# Side-chain swaps in a minibinder against a Pseudoalteromonas phage protein

The target is a phage protein from Pseudoalteromonas, and the sequence used may be a single domain of it. Its binding site is mostly helical, with a short strand and loop beside a hydrophobic surface edged by charged side chains. The binder is an 89-residue minibinder.

Target sequence: MADINKLVNNIKTIVKDNQIPLNKLMTPDFISSHTKYNDFDSLLAGGGFEITDEKQFNLFPSNDWEAYITRQTQFISWREMRMRAMVIYVGYQITLDD

Starting binder: PRERVEELMDEAVEVSEQPGGPSDERIDRIVSLIREILELAEDLDPDELYELGRRLWYRVDTGSWRVPSQVGLLAALLYFAGEKRERRR

Folding the sequences together gives this model.
Amino acid sequence: MADINKLVNNIKTIVKDNQIPLNKLMTPDFISSHTKYNDFDSLLAGGGFEITDEKQFNLFPSNDWEAYITRQTQFISWREMRMRAMVIYVGYQITLDD
Amino acid sequence: PRERVEELMDEAVEVSEQPGGPSDERIDRIVSLIREILELAEDLDPDELYELGRRLWYRVDTGSWRVPSQVGLLAALLYFAGEKRERRR
């Protein structure tokens, strides 16, 4: 957190929306680092899952999704997977050296 | 400083839970709270930063397909700060 003013400007941009789009978190680098798949779409397709519209984005994932994620990754839950992805995301967004 | 950070975290959650889209006033308040928390976090060790970040994440994240941008960002920033401190040990 060496340059708080740059961090503040980046934060303002991020928080203007209430939610962060999942595709900004589930990047190809993140997915390929934690699963056998190359990107999030491939991970979805591998389990027969699909997120195609805003209605699905607002619903909780199924118990089948939760089981799939814990089987395909080292994460203990979808919530933990999203937490790790968010931590990586903020590191890229603030682009600060310490 | 941990008690003060926890007070500010509670305030950030209360502000983020207001109905409607984010106003300029709410955005400014959230950014101000994050700034103050991160400054105080300089006095916390990595384990405290991890604990507070995880607590906040589990408090505000619903497990849905989307991630709350305001307090979810704060939780991730605390955890990230803990990781940077850990690398310096």
């Amino acid at each position: 957190m060496a340059d708080i003013n740059k961090l503040v400007n980046n934060i303002k941009t991020i928080v203007k929306d209430n939610q962060i789009p999942l595709n900004k978190l589930m990047t190809p680098d993140f997915i390929s680092s934690h699963t056998k798949y190359n990107d999030f779409d491939s991970l979805l397709a591998g389990g027969g899952f699909e997120i195609t519209d805003e209605k699905q984005f607002n619903l909780f994932p199924s118990n089948d999704w939760e089981a799939y994620i814990t089987r395909q990754t080292q994460f203990i839950s979808w919530r933990e997977m999203r937490m790790r992805a968010m931590v990586i995301y903020v590191g890229y967004q603030i682009t600060l050296d310490d | 400083p941990r008690e003060r950070v926890e007070e500010l975290m509670d305030e950030a959650v209360e502000v983020s839970e207001q109905p409607g889209g984010p106003s300029d006033e709410r955005i400014d308040r959230i950014v101000s709270l994050i700034r103050e928390i991160l400054e105080l976090a300089e006095d916390l060790d990595p384990d405290e930063l991890y604990e507070l970040g995880r607590r906040l994440w589990y408090r505000v994240d619903t497990g849905s397909w989307r991630v709350p941008s305001q307090v979810g960002l704060l939780a991730a920033l605390l955890y990230f700060a803990g990781e940077k401190r850990e690398r310096r040990r």

All structures and outcomes here are computational predictions about the interface, not measurements. Each candidate applies one or two binder swaps to the running best, initially the starting design.

## 1. D28Y

The D28Y mutant is predicted to bind about as well as the running best. In the binder's second helix, D28 forms a salt bridge with target K12, whereas tyrosine finds no stable partner. The bridge therefore appears dispensable. The swap is not kept.

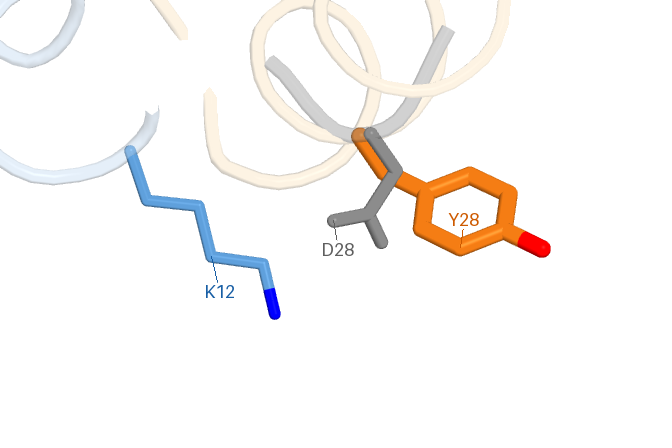
D28Y near target K12, with the old side chain gray, the new one orange and target residues blue. Throughout, dashed lines are the polar contacts of just the one model drawn; the description keeps to bonds found in a majority of the models.

## 2. E42Q

After E42Q, the binder is expected to roughly match the running best in affinity. This helix 2 position grazes target M1 as glutamate and target I4 as glutamine, so its charge probably matters little. The candidate is set aside.

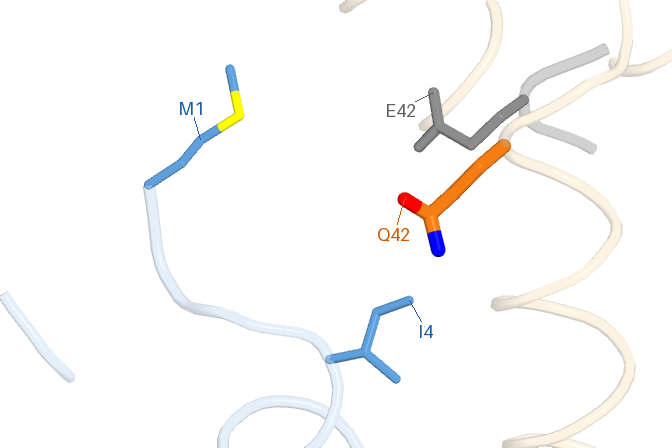
E42Q beside target M1 and I4.

## 3. R35K and R66K

Under R35K and R66K, predicted binding is essentially unaffected. In helix 2, K35 stays against target V8 but loses the hydrogen bond to N5. On the binder's strand, K66 retains target Q19 and N58 but gives up F57 and the salt bridge to E54. Lysine preserves the positive charge and some of the contacts, which may suffice. Neither swap is kept.

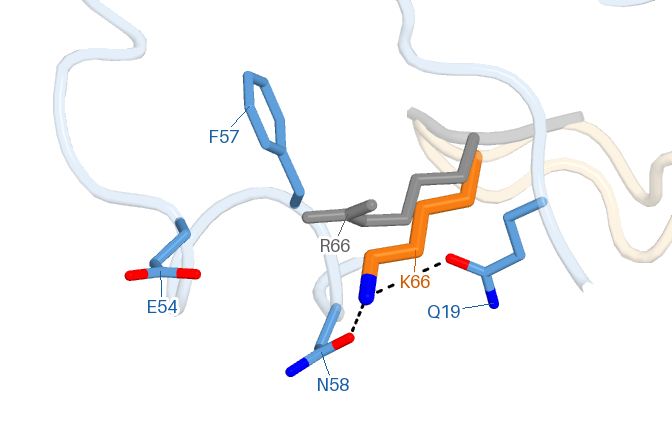
R66K with target Q19, E54, F57 and N58.

## 4. I34E and S69L

The I34E/S69L mutant is predicted to bind far less avidly than the running best. It cannot be placed reliably on the target, so only the old contacts offer clues. Binder I34, in helix 2, rests against target I11, where a charge would be poorly accommodated. Binder S69, in helix 4, hydrogen-bonds to the target backbone at D17 and N18, and leucine is bulkier and has no hydroxyl. Either swap could be responsible, and both are discarded.

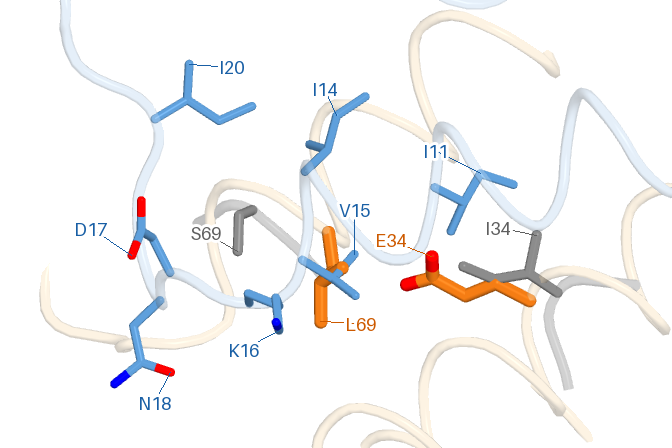
S69L and I34E overlaid on the earlier design's pose, with target I11, I14, V15, K16, D17, N18 and I20.

## 5. L77F

After L77F, computed affinity is about level with the running best. In helix 4, L77 contacts target V90, and phenylalanine extends to L7 and I94 as well. The wider hydrophobic contact brings no evident benefit, so leucine stays.

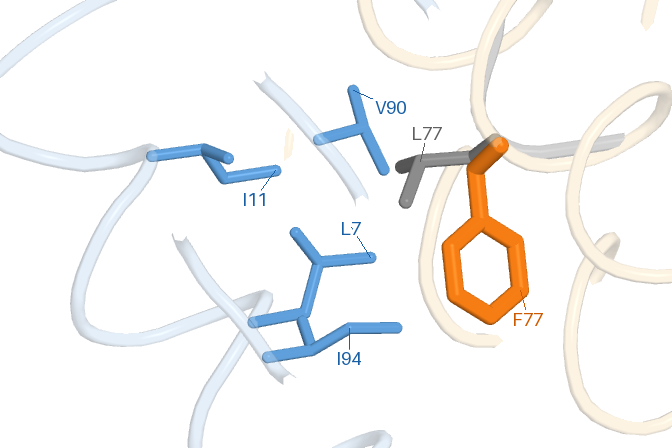
L77F among target L7, I11, V90 and I94.

## 6. W65Y

Under W65Y, predicted binding is better. The tryptophan, in a binder loop, lies against target L22, I51, F57, P61, W65 and W78. Tyrosine keeps target L22 and F57 but trades the others for P21, N23 and E54, while its backbone hydrogen-bonds to the L22 backbone and to N58. Neighboring binder R66 also gains contact with target P21. The smaller ring plausibly lets the loop settle alongside the target strand and extend the backbone pairing. This candidate becomes the running best.

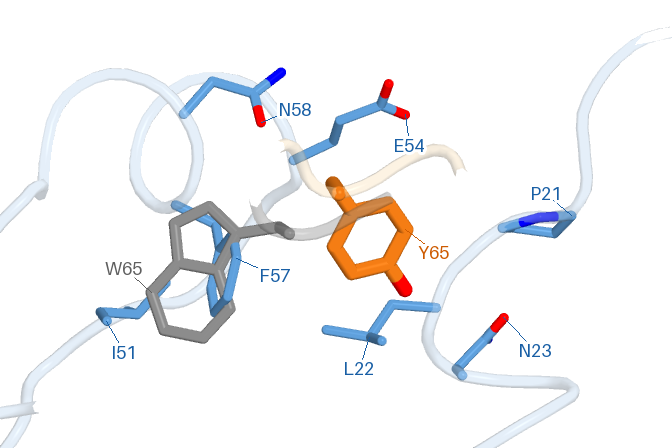
W65Y with target P21, L22, N23, I51, E54, F57 and N58.

## 7. P22D

The P22D mutant is expected to bind much as the running best does. This loop position touches target N18 with either side chain, and aspartate adds a hydrogen bond to it. That bond may do little more than replace one with water. Proline is retained.

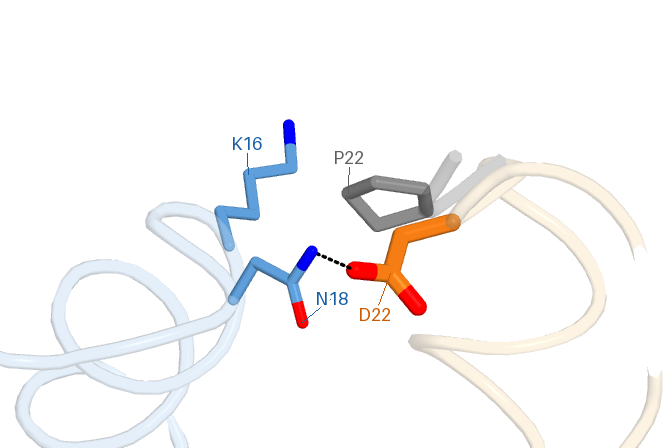
P22D near target K16 and N18.

## 8. Y58W and Y79E

After Y58W and Y79E, the binder shows approximate parity with the running best in modelled affinity. In helix 3, W58 still lies against target R79 and E80 but lacks tyrosine's hydrogen bond to E80, and binder R54 loses its salt bridge to that residue. In helix 4, E79 maintains contact with target M83 and V87, presumably through its methylene groups. Neither tyrosine seems essential, although opposing effects could cancel. The pair is not carried forward.

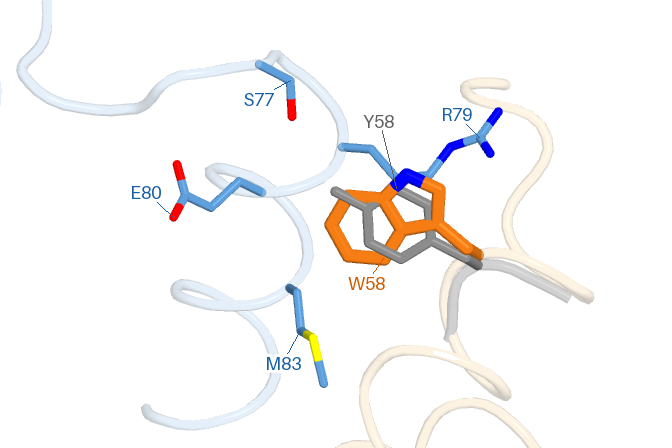
Y58W with target S77, R79, E80 and M83.

## 9. E39R

Under E39R, computed binding is largely unchanged. Binder E39, in helix 2, only brushes target I4, and arginine makes no lasting contact. The position seems too peripheral for a charge reversal to matter, and the running best stands.

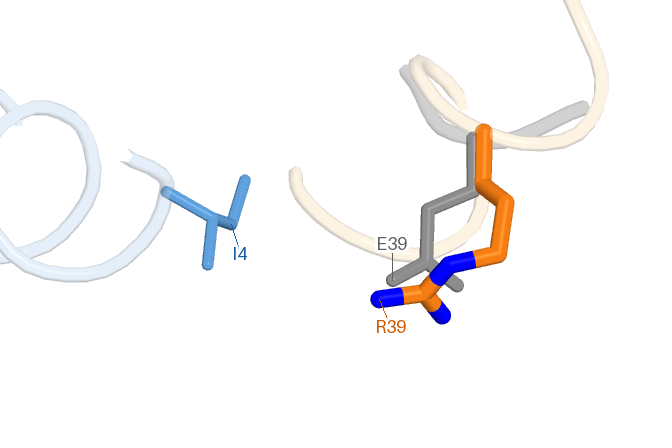
E39R beside target I4.

## 10. W57R

The W57R mutant is expected to bind much more weakly than the running best. From helix 3, W57 spreads across target R79, R82, M83 and M86 and hydrogen-bonds to the R79 backbone. With arginine, no dependable bound arrangement emerges. The likely causes are the loss of a broad aromatic surface and the arrival of a positive charge beside two target arginines. Tryptophan stays.

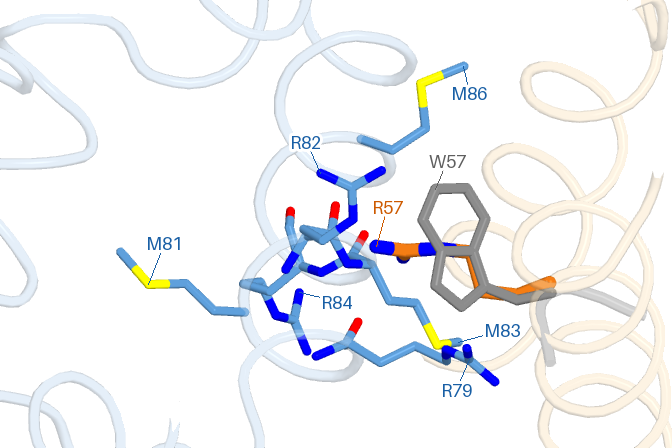
W57R overlaid on the earlier design's pose, with target R79, M81, R82, M83, R84 and M86.

## 11. I27L and Y65K

After I27L and Y65K, the binder is predicted to lose affinity relative to the running best. Position 27, in helix 2, shifts its contact from target K16 to V15. In the loop, K65 forfeits tyrosine's packing and backbone hydrogen bonds, leaving a glancing contact with target N58. Losing the ring is the more plausible cause, though the swaps are not tested separately. Both are dropped.

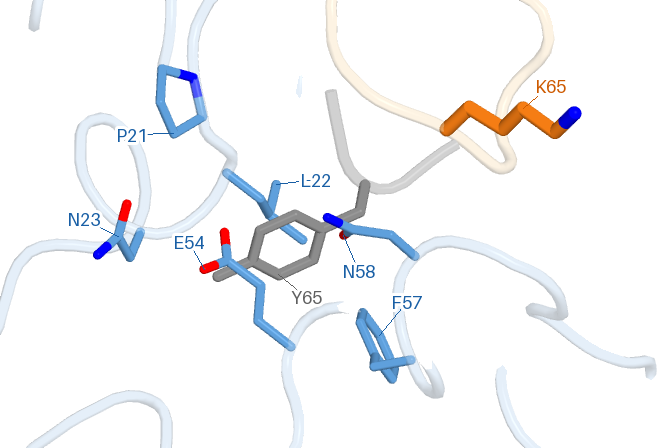
Y65K with target P21, L22, N23, E54, F57 and N58.

## 12. P68Q

Under P68Q, modelled binding is worse. Neither side chain at this strand position engages the target much: proline skims N18, and glutamine skims Q19 and L59. Nearby, however, binder S64 loses its backbone hydrogen bond to target R82, and binder Y65 loses contact with target P21. Proline may act indirectly, by restraining the backbone of this segment, and it is retained.

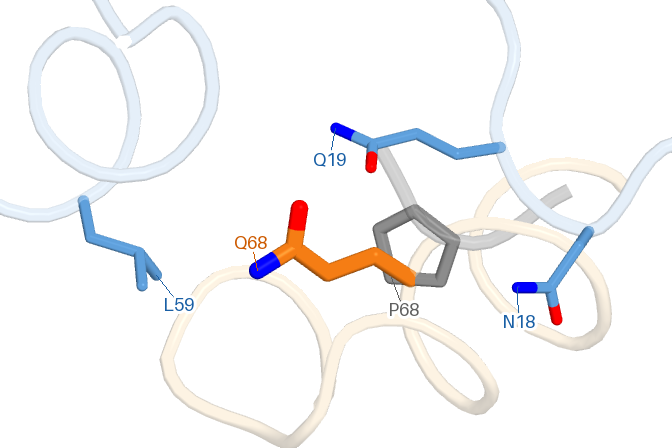
P68Q near target N18, Q19 and L59.

## 13. F80L

The F80L mutant is predicted to bind more avidly than the running best. In helix 4, phenylalanine meets target V87, G91 and I94, whereas leucine meets V87, V90 and G91. Binder I27, I30 and V31 also come into contact with target V15. A smaller aliphatic side chain may fit this helical face better and let the binder seat more closely. The swap joins W65Y in the running best.

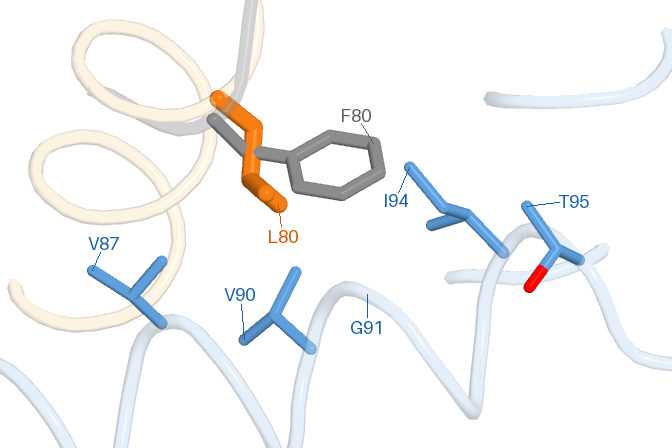
F80L against target V87, V90, G91, I94 and T95.

## 14. R66Y

After R66Y, expected affinity is close to that of the running best. On the binder's strand, tyrosine preserves the packing against target Q19 and P21 and replaces the salt bridge to E54 with a hydrogen bond. A positive charge thus seems unnecessary here. The swap is not adopted.

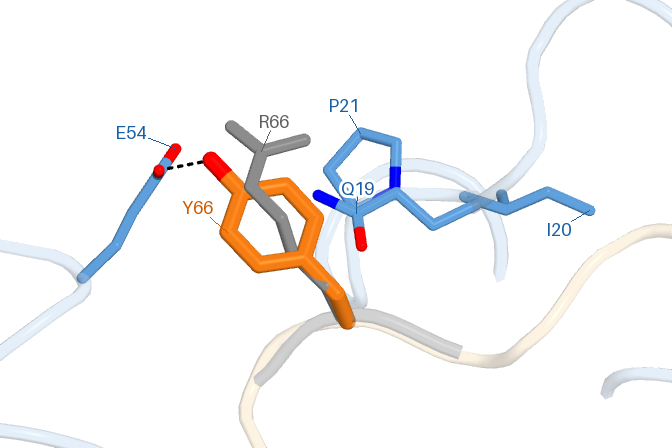
R66Y with target Q19, I20, P21 and E54.

## 15. I27G

Under I27G, predicted binding is about the same. Isoleucine in helix 2 leans on target V15 and K16, while glycine scarcely reaches V15. This packing apparently contributes little. The running best keeps I27.

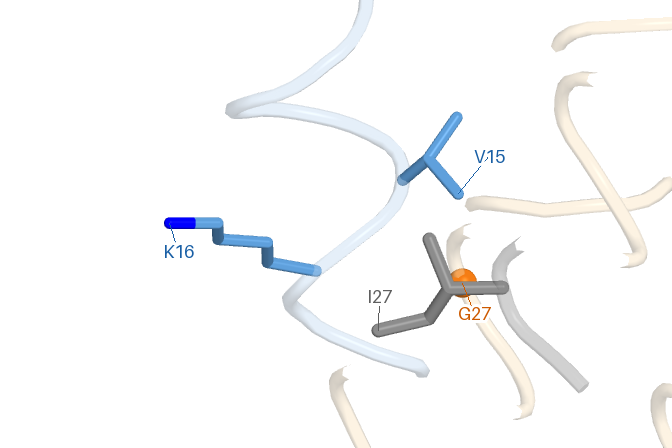
I27G beside target V15 and K16.

## 16. V67I and L77F

The V67I/L77F mutant is expected to bind less avidly than the running best. On the strand, I67 keeps valine's backbone pairing with target I20 and its contact with L25. In helix 4, F77 adds target L7 and I11 to V90 and I94. Meanwhile, binder I30 and V31 lose target V15 as helix 2 gains contacts with target K12, suggesting that the added bulk shifts the binder. L77F alone is neutral in candidate 5, but on an earlier design, so V67I cannot be singled out. Neither is kept.

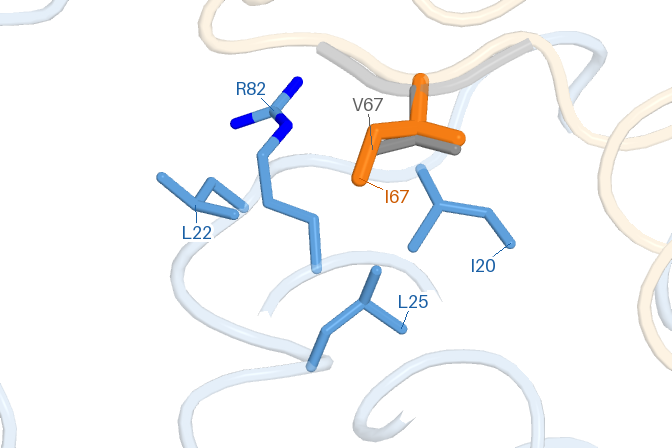
V67I with target I20, L22, L25 and R82.

## 17. Y58D and L73A

After Y58D and L73A, the binder shows a predicted gain in affinity over the running best. In helix 3, D58 loses the hydrogen bonds to target R79 and E80 but stays against R79, whose charge it may complement, although no salt bridge is seen. In helix 4, L73 presses against target I11, I14 and V90, whereas alanine only grazes I14, V15, M86 and V90. The contacts do not explain the gain, and neither swap can be credited alone. Both are carried forward.

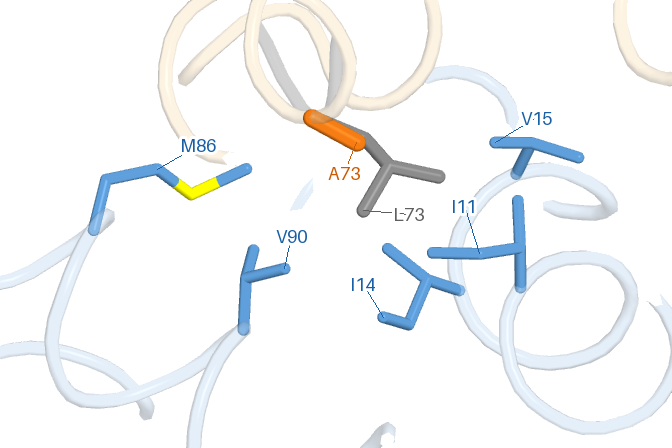
L73A among target I11, I14, V15, M86 and V90.

## The final design

The overall best combines Y58D, W65Y, L73A and F80L, and is predicted to bind far better than the starting design, with a confidently modelled interface.

Final binder: PRERVEELMDEAVEVSEQPGGPSDERIDRIVSLIREILELAEDLDPDELYELGRRLWDRVDTGSYRVPSQVGALAALLYLAGEKRERRR

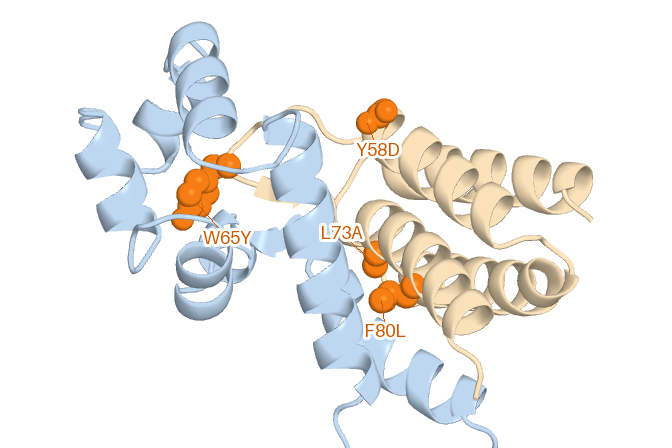
The final complex, with the target pale blue, the binder pale orange and side chains that differ from the start as orange spheres.

## What this target wants from a binder

The predictions favor two aromatic anchors. Tryptophan at binder position 57 covers target R79, R82, M83 and M86. Tyrosine is preferred to tryptophan at binder position 65, beside target P21, L22 and F57. The binder segment that follows appears to depend on backbone shape: V67 pairs with target I20, P68 probably holds the conformation, and the small, polar S69 bonds to the target backbone at I14 and N18.

Along binder helix 4, the predictions favor modest hydrophobic side chains: leucine at 80 against target V87, V90 and G91, leucine at 77, and alanine at 73 when accompanied by aspartate at 58. The swaps tried at binder positions 22, 28, 35, 39, 42 and 66 make little predicted difference.

The predictions argue against arginine at binder position 57 and glutamine at 68. They also disfavor three pairs whose members cannot be judged separately: I34E with S69L, I27L with Y65K, and V67I with L77F. Together, these suggest keeping charge away from the hydrophobic anchors and avoiding extra bulk where the binder already fits closely.